# Nanobody variants against a bacterial DUF5615 domain-containing protein

Target, a bacterial DUF5615 domain-containing protein: MKLLLDQGLPRSAATLLSEAGIDTVHVAEIGLSAADDRDILQRARDDERVVVTLDADFHALLALSAATSPSVIRIRIERLRAQALTNLLLTVLDEFSEDLEQGVVVTVEPSRVRMRRLPLVKEG

Starting nanobody, numbered sequentially along the chain: EVQLVESGGRLVRTGGSLRLSCAASGYTDGNQNDGWFRQAPGKEREVVAAIYWGIGLTWYADSVKGRFTISRDNAKNTVYLQMNSLKPEDTAVYYCARLVIALISSDEYRMKTYWGQGTQVTVSS

The predicted pose of the binder on its target:
């Protein structure tokens, strides 16, 4: 399991996750600090990484392209410091690692997790 | 519902060892993460060690790495914390915790943490 942390997440969480044994890079480490979300998704797909983000825009991009990868974890919990984010992500990987390898979007809220399988179906 | 009961906390000398146990009972539908937390007087509760069974990983806070070991006996549904080379700053109430992620509907999960009552560890000089 490999992760790519989006710009809104602390760089130190990538270090903490890597030290815990989860191959993790931050967009800043690979020259993508100012990249569009589409470019981030393509790089994650190419590198076989799950994207971790605070941003809702990745859902829309995956839906528009009917993409089957990469998986995305969206965190909707405010004010997480790097250590708490690290432990939360380890929890999410522990529960959903098999699904994340197959293509899903996971949204994490304070007491709830939602998971949708890729490709996303656009229907209201 | 999950119930957690810690045991094994006591007074020990600096440099000593102690093993804490957390017996879990109750039924869960979902996957579980087990961890140990501690809270010293006047401080916030902090995570000490955790097991992530689905990804085969144990995690430790820097302050206890190399000294503490978390483990689980699945047959007994019991989680352990082996504490070696204890220091006065390890003095705290130790809590076990189990985070359960349980399916509520086809694509929605409840995430809930269950806590034990705590066990006091005191490390004297």
């Amino acid at each position: 399991m490999k992760l790519l942390l989006d710009q809104g997440l602390p760089r130190s969480a990538a270090t903490l996750l890597s030290e815990a044994g989860i191959d993790t890079v931050h967009v800043a480490e690979i020259g993508l600090s100012a990249a569009d979300d589409r470019d981030i998704l393509q790089r994650a797909r190419d590198d076989e990484r799950v994207v971790v983000t605070l941003d809702a825009d990745f859902h829309a991009l995956l839906a528009l392209s009917a993409a089957t990868s990469p998986s995305v974890i969206r965190i909707r919990i405010e004010r997480l410091r790097a250590q708490a984010l690290t432990n939360l992500l380890l929890t999410v990987l522990d529960e959903f690692s098999e699904d994340l390898e197959q293509g899903v979007v996971v949204t994490v809220e304070p007491s709830r997790v939602r998971m949708r399988r890729l490709p996303l179906v656009k229907e209201g | 519902e999950v119930q957690l009961v810690e045991s094994g906390g006591r007074l020990v000398r600096t440099g000593g060892s102690l093993r804490l146990s957390c017996a879990a009972s109750g039924y869960t539908d979902g996957n579980q993460n087990d961890g140990w937390f501690r809270q010293a007087p006047g401080k916030e509760r902090e995570v000490v060690a955790a097991i992530y069974w689905g990804i085969g990983l144990t995690w430790y806070a820097d302050s206890v790495k190399g000294r503490f070991t978390i483990s689980r006996d699945n047959a007994k549904n019991t989680v352990y914390l082996q504490m070696n080379s204890l220091k006065p700053e390890d003095t705290a109430v130790y809590y076990c915790a189990r985070l359960v992620i349980a399916l509520i509907s086809s694509d929605e999960y409840r995430m809930k943490t269950y806590w034990g009552q705590g066990t006091q560890v005191t490390v004297s000089s």

All structures and effects on binding here come from computational predictions of the interface, not from measurements.

## p.Tyr109Pro + p.Arg110Leu

In the starting template, CDR3 residue Tyr109 rests against target Phe96 and Val113 and shares a backbone hydrogen bond with the latter. Its neighbour Arg110 only grazes target Ser111.

The variant underperforms badly in silico, and the template is unchanged. It has no reliable modelled pose, so new contacts cannot be assigned. Proline lacks a backbone NH and could disrupt pairing with the target strand, although neither change is tested alone.

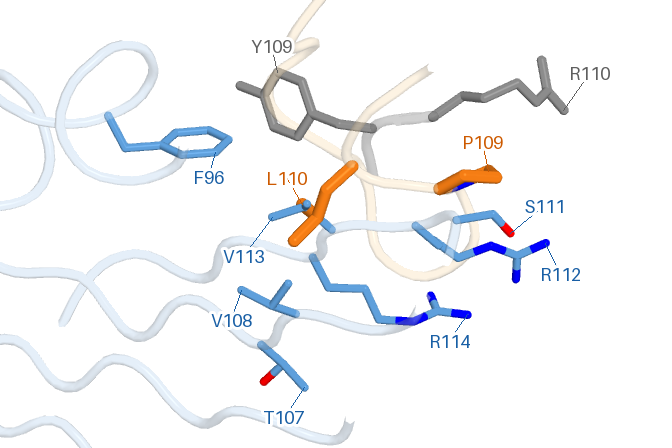
The p.Tyr109Pro + p.Arg110Leu variant laid onto the template's pose, with old side chains gray, new ones orange and target residues, including Phe96, Ser111 and Val113, blue. The close-ups each come from a single predicted structure, whose polar contacts are dashed; some don't hold up in repeat predictions, and the text doesn't count them.

## p.Tyr52Met

Binder Tyr52, in CDR2, lies against Leu90, Thr91 and Asp94 on a target helix. Methionine here is predicted to impair binding, so tyrosine stays.

Of those partners, Met52 keeps only Leu90, and binder Trp53 loses its backbone hydrogen bond to target Asp94. A broad, rigid ring probably covers the helix and supports the loop better than a flexible chain does.

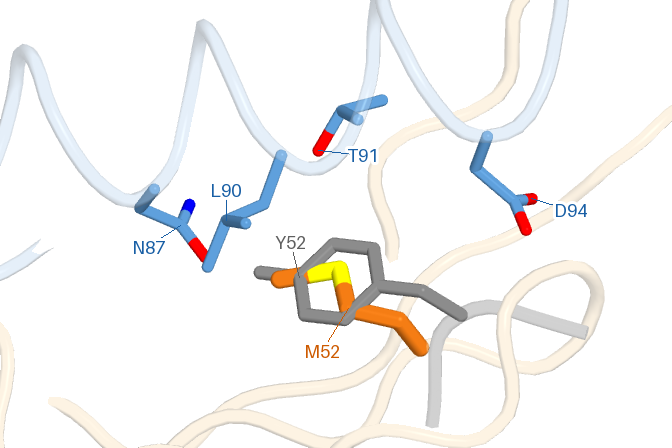
The p.Tyr52Met change beside target Asn87, Leu90, Thr91 and Asp94.

## p.Asn33Ser + p.Leu57Tyr

Asn33 in CDR1 hydrogen-bonds to target Thr91 and Asp94, while Leu57 in CDR2 meets a nonpolar patch of target Ala20, Ile22 and Leu90. With both replaced, the modelled interaction gets weaker, and the pair is dropped.

Ser33 bonds to target Asn87 and Thr91 but not Asp94, and Tyr57 misses target Ile22. Binder Tyr52 and Trp53 also lose contacts with Asp94. A looser hold on that aspartate may be the cost, and either change could be responsible.

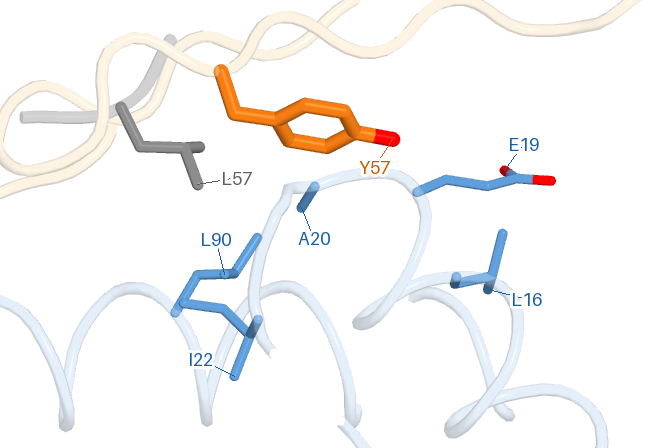
The p.Leu57Tyr change near target Ala20, Ile22 and Leu90.

## p.Leu57Phe + p.Asp107Ala

Binder Leu57 sits on the same nonpolar patch, and CDR3 residue Asp107 pairs backbone to backbone with target Met115. Together, these changes are expected to reduce affinity, and neither is kept.

Ala107 preserves the backbone bond. Phe57 touches target Glu19 and Ala20 but leaves Ile22 and Leu90, which suggests that a ring fits the patch less well than leucine. A contribution from the alanine cannot be excluded.

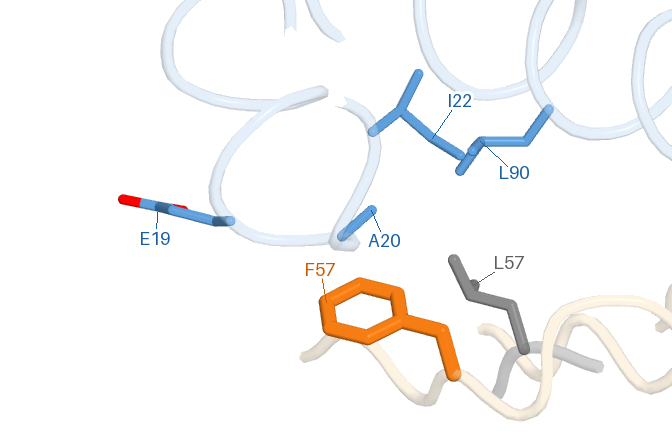
The p.Leu57Phe change with target Glu19, Ala20, Ile22 and Leu90.

## p.Asp107Gly

Here binder Asp107, whose contact is the backbone bond to target Met115, changes alone. The variant outperforms the template in silico and takes its place.

Gly107 keeps that bond, while binder Asn31 stops touching target Glu95, so the contacts do not explain the gain. Glycine's backbone freedom may let CDR3 settle more easily along the target strand.

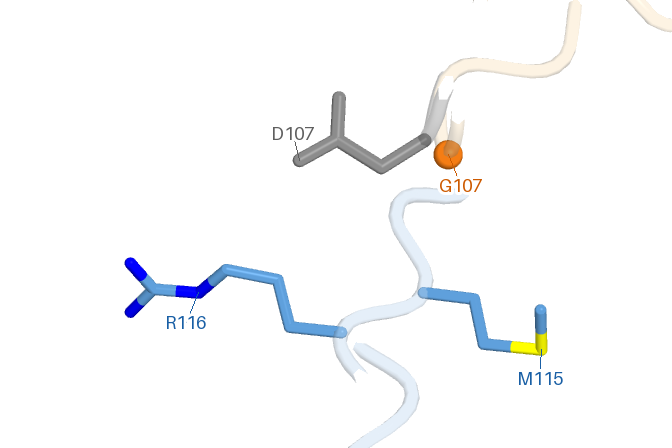
The p.Asp107Gly change next to target Met115 and Arg116.

## p.Asn33Tyr + p.Leu57Asp

In the Gly107 template, binder Asn33 only brushes target Thr91 and Asp94, and binder Leu57 contacts target Ala20. The double change is predicted to be very harmful and is not adopted.

The nanobody cannot be placed on the target with confidence. Tyrosine might crowd the helix, and aspartate would bring a charge to a nonpolar patch, but their effects cannot be separated.

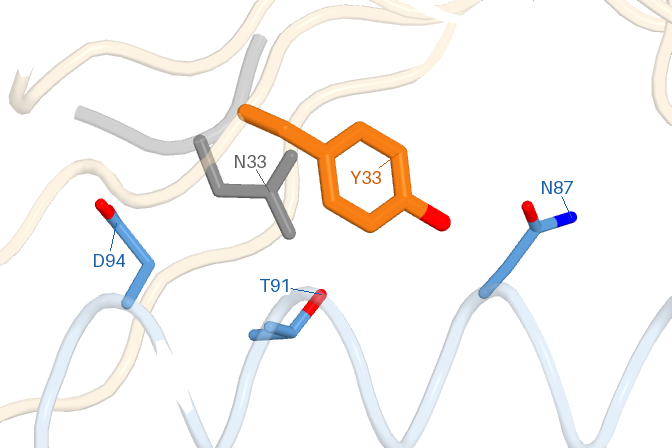
The p.Asn33Tyr change with target Asn87, Thr91 and Asp94.

## p.Leu57Phe + p.Tyr109Leu

Binder Leu57 touches target Ala20, while binder Tyr109 covers target Phe96 and Val113 and bonds to the Val113 backbone. Replacing both is expected to reduce affinity sharply, so the template stands.

No dependable pose emerges. Leucine can still make backbone bonds, so the missing aromatic ring at binder position 109 is a plausible cause. However, Phe57 also appears in an earlier underperforming pair and may share the blame.

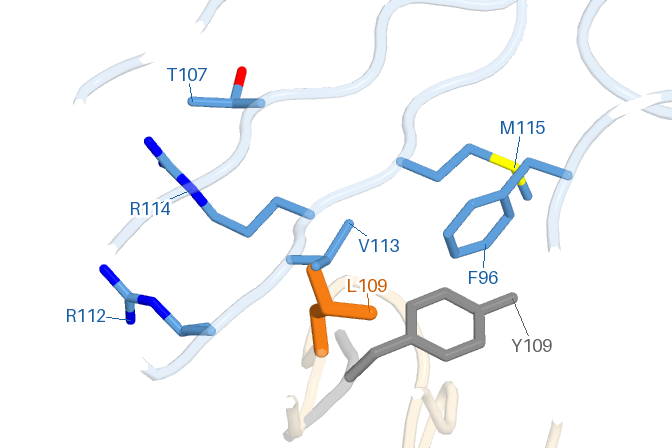
The p.Tyr109Leu change, with the variant laid onto the template's pose, near target Phe96, Val113 and Met115.

## p.Ile55Arg

Ile55 in CDR2 leans on target Leu93 and Asp94, and its backbone hydrogen-bonds to Asp94. The modelled interaction gets weaker with arginine, which is not carried forward.

Arg55 retains the Asp94 contacts but forms no salt bridge and gives up Leu93. Binder Tyr52 also slips off Asp94. Despite the nearby acid, this position seems better served by a nonpolar side chain.

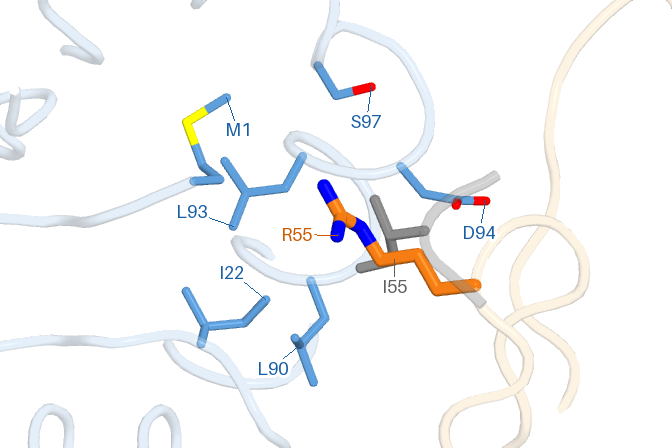
The p.Ile55Arg change beside target Leu90, Leu93 and Asp94.

## p.Leu57Asn

This change swaps binder Leu57, which rests on target Ala20, for a polar residue of similar size. It is predicted to impair binding severely, and leucine remains.

Asn57 hydrogen-bonds to the Ala20 backbone, and binder Lys65 gains a salt bridge to target Glu19. Meanwhile binder Tyr52 and Ile55 lose their packing against target Asp94 and Leu93, respectively. New polar contacts apparently do not make up for poorer packing across CDR2.

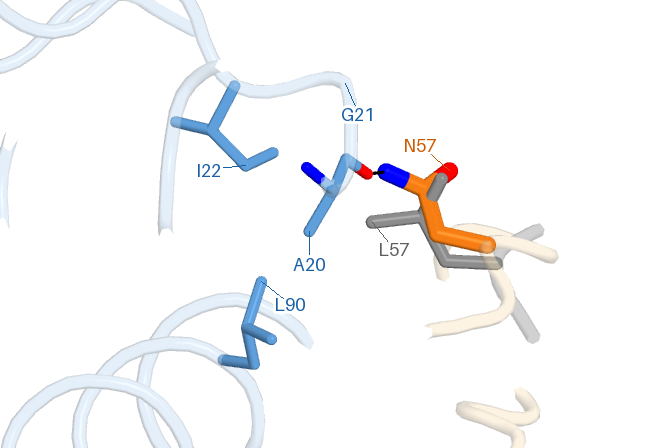
The p.Leu57Asn change near target Ala20, Gly21, Ile22 and Leu90.

## p.Asn31His + p.Ile55Leu

CDR1 residue Asn31 has no stable target contact in the template. Binder Ile55 touches target Leu93 and Asp94, with a backbone bond to the latter. The pair is expected to enhance affinity, and both changes join Gly107 in the template.

His31 lies against target Asp94 and Glu95 and hydrogen-bonds to both. Leu55 keeps isoleucine's contacts and adds target Leu90, while binder Tyr52 gains a hydrogen bond to target Asn87. Histidine's longer reach and leucine's different branching could each improve the fit, but neither is isolated.

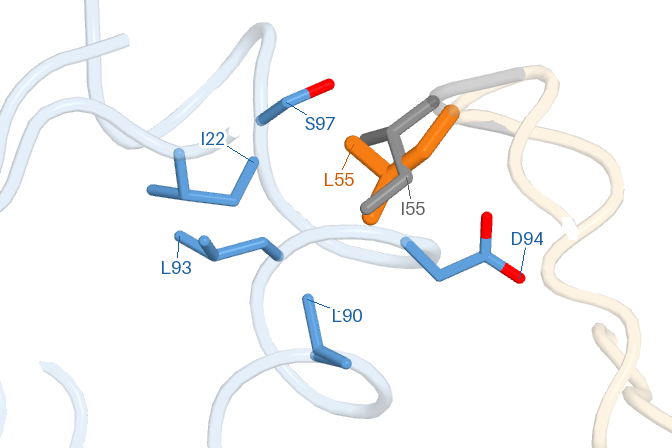
The p.Ile55Leu change among target Ile22, Leu90, Leu93 and Asp94.

## p.Leu99Pro

Leu99, early in CDR3, contacts target Thr91. Proline is predicted to be harmless but no better, so the template keeps leucine.

Pro99 still meets Thr91. Binder Leu57 and Ile101 pick up target Ile22 and Val113, respectively, while binder His31 lets go of target Asp94. These shifts may cancel out, and the position does not seem to need leucine's full side chain.

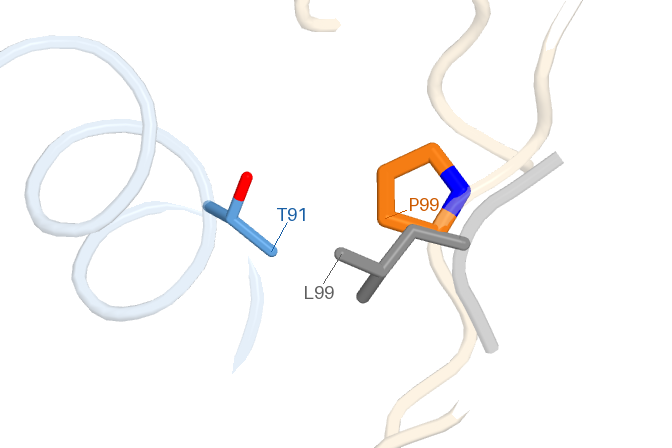
The p.Leu99Pro change next to target Thr91.

## p.Tyr109Arg

The side chain of binder Tyr109 lies on target Phe96 and Val113, between helix and strand. With arginine in its place, the modelled interaction gets much weaker, and the variant is set aside.

Arg109 forms a salt bridge with target Glu95, still touches Phe96 and keeps the backbone bond to Val113. It no longer packs against Val113, however, and binder Met111 loses target Leu88. The site probably depends on aromatic coverage of nonpolar surface, which a charge pair does not replace.

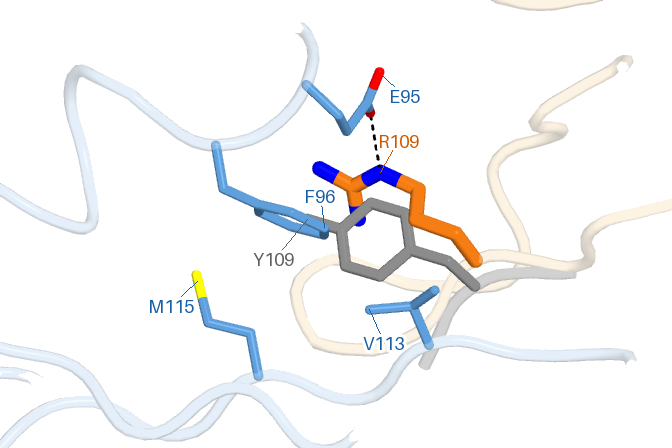
The p.Tyr109Arg change with target Glu95, Phe96, Val113 and Met115.

## p.Leu55Tyr

Binder Leu55 nestles against target Leu90, Leu93 and Asp94, and bonds to Asp94 through its backbone. The tyrosine variant underperforms by a wide margin in silico and is not kept.

Tyr55 reaches target Ile22 and still touches Leu93 and Asp94, but loses both Leu90 and the backbone bond. The ring may be too bulky for the loop to seat closely. Taken with the arginine variant, this points to a medium-sized aliphatic residue here.

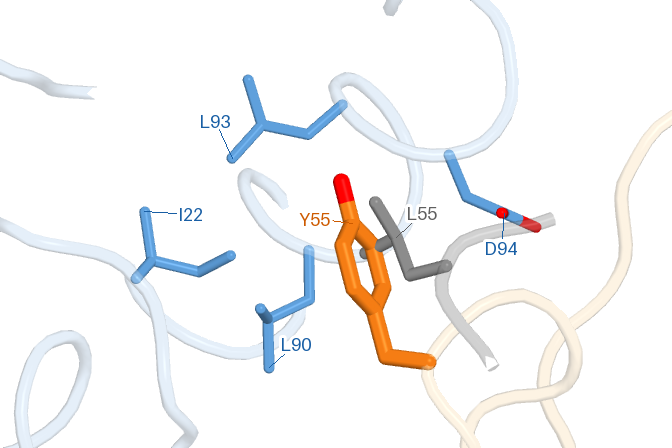
The p.Leu55Tyr change beside target Ile22, Leu90, Leu93 and Asp94.

## p.Met111Tyr

Met111 in CDR3 touches target Leu88, Ser111 and Val113, and pairs with the backbone of that serine. Tyrosine is predicted to be harmful, so methionine is retained.

Binder Tyr111 keeps the backbone bond and spreads along target Pro110 through Val113, but loses Leu88. Methionine's slender, flexible chain likely reaches that helix residue in a way that a rigid ring cannot.

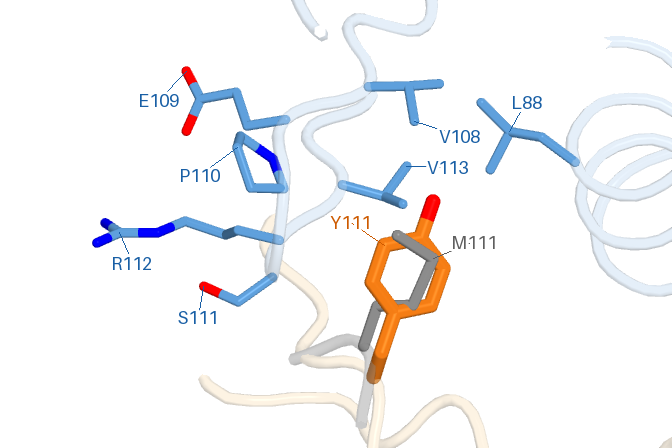
The p.Met111Tyr change near target Leu88, Pro110, Ser111, Arg112 and Val113.

## p.Gln32Tyr + p.Trp53Thr

Gln32 in CDR1 has only glancing contact with target Asp94, and Trp53 in CDR2 bonds to the same residue through its backbone. The combination is predicted to improve binding and becomes the template.

Tyr32 remains marginal, Thr53 keeps the backbone bond, and binder Trp59 gains contact with target Asn87. The contacts at the changed positions offer no explanation. An indirect effect on loop shape, from either change, is possible.

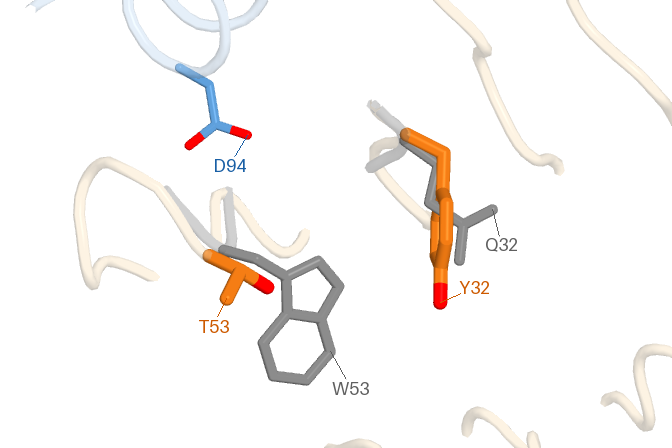
The p.Gln32Tyr + p.Trp53Thr changes with target Asp94.

## p.His31Tyr + p.Met111Leu

Binder His31 hydrogen-bonds to target Asp94 and Glu95, and binder Met111 contacts target Leu88, Ser111 and Val113. This variant underperforms in silico, leaving the template as it is.

Tyr31 touches both acids but bonds only to Asp94, and binder Asn33 loses its own bond to that residue. Leu111 gains target Arg112 but, like tyrosine before it, misses Leu88. Either the thinner hydrogen-bond network or the lost nonpolar contact could account for the result.

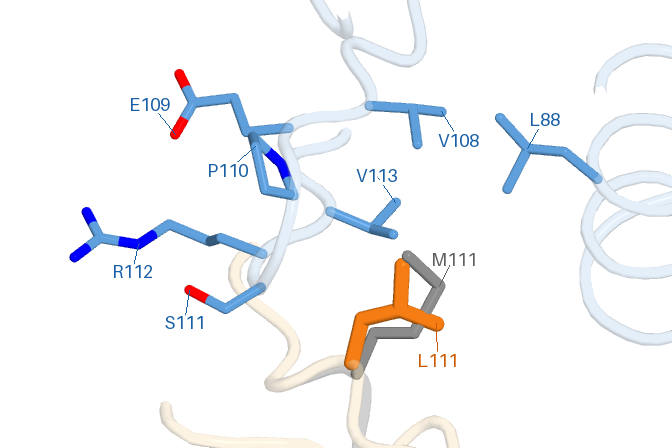
The p.Met111Leu change near target Leu88, Ser111, Arg112 and Val113.

## p.Thr53Arg

Binder Thr53 engages target Asp94 through a backbone hydrogen bond. Arginine is expected to reduce affinity, and threonine stays.

Arg53 keeps that bond without forming a salt bridge. Binder Lys65 gains one with target Glu19, but binder Asn33 loses its hydrogen bond to Asp94. The long side chain may disturb the loops around the aspartate, a reading consistent with the earlier move from bulky tryptophan to threonine.

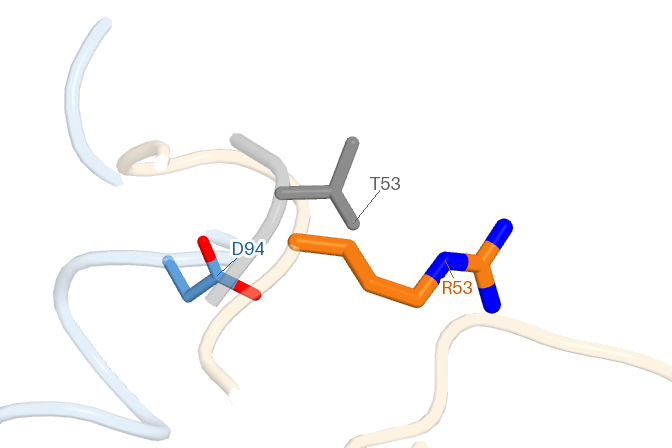
The p.Thr53Arg change next to target Asp94.

## p.Asn31His + p.Gln32Tyr + p.Trp53Thr + p.Ile55Leu + p.Asp107Gly

The top-ranked design of the series carries these five changes. It far outperforms the starting nanobody in silico, and its interface is predicted with confidence.

Final sequence: EVQLVESGGRLVRTGGSLRLSCAASGYTDGHYNDGWFRQAPGKEREVVAAIYTGLGLTWYADSVKGRFTISRDNAKNTVYLQMNSLKPEDTAVYYCARLVIALISSGEYRMKTYWGQGTQVTVSS

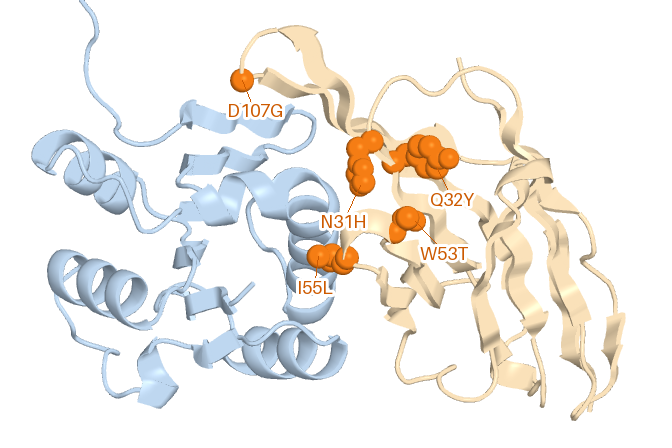
The whole final complex, with the target pale blue, the binder pale orange and side chains that differ from the start as orange spheres.

## What the predictions favor for this target

The predictions favor a binder that holds both the target helix around Asp94 and the strand from Arg112 to Met115. Target Asp94 is the polar hub, taking hydrogen bonds from binder His31 and Asn33 and from the backbone of binder residues 53 to 55. Compact side chains appear to suit positions 33 and 53, and histidine at 31 also bonds to target Glu95.

Around that hub, the favored binder has an aromatic ring at 52 and a medium-sized aliphatic residue at 55, covering target Leu90, Thr91 and Leu93. Binder Trp59, Leu99 and Ile101 extend the packing along the helix, with proline tolerated at 99. Leucine remains preferred at binder position 57, although it has no steady contact in the final model.

Along the strand and its adjoining loop, binder residues 107, 109 and 111 pair with the backbones of target Met115, Val113 and Ser111, while binder Glu108 forms a salt bridge with target Arg112. The models prefer glycine at 107, tyrosine at 109 over target Phe96 and Val113, and methionine at 111 reaching target Leu88.

They disfavor arginine at binder positions 53, 55 and 109 despite the nearby acids, tyrosine at 55 or 111, a polar residue at 57, and loss of the ring at 52 or 109. In this series, new salt bridges and hydrogen bonds are not predicted to repay lost nonpolar packing.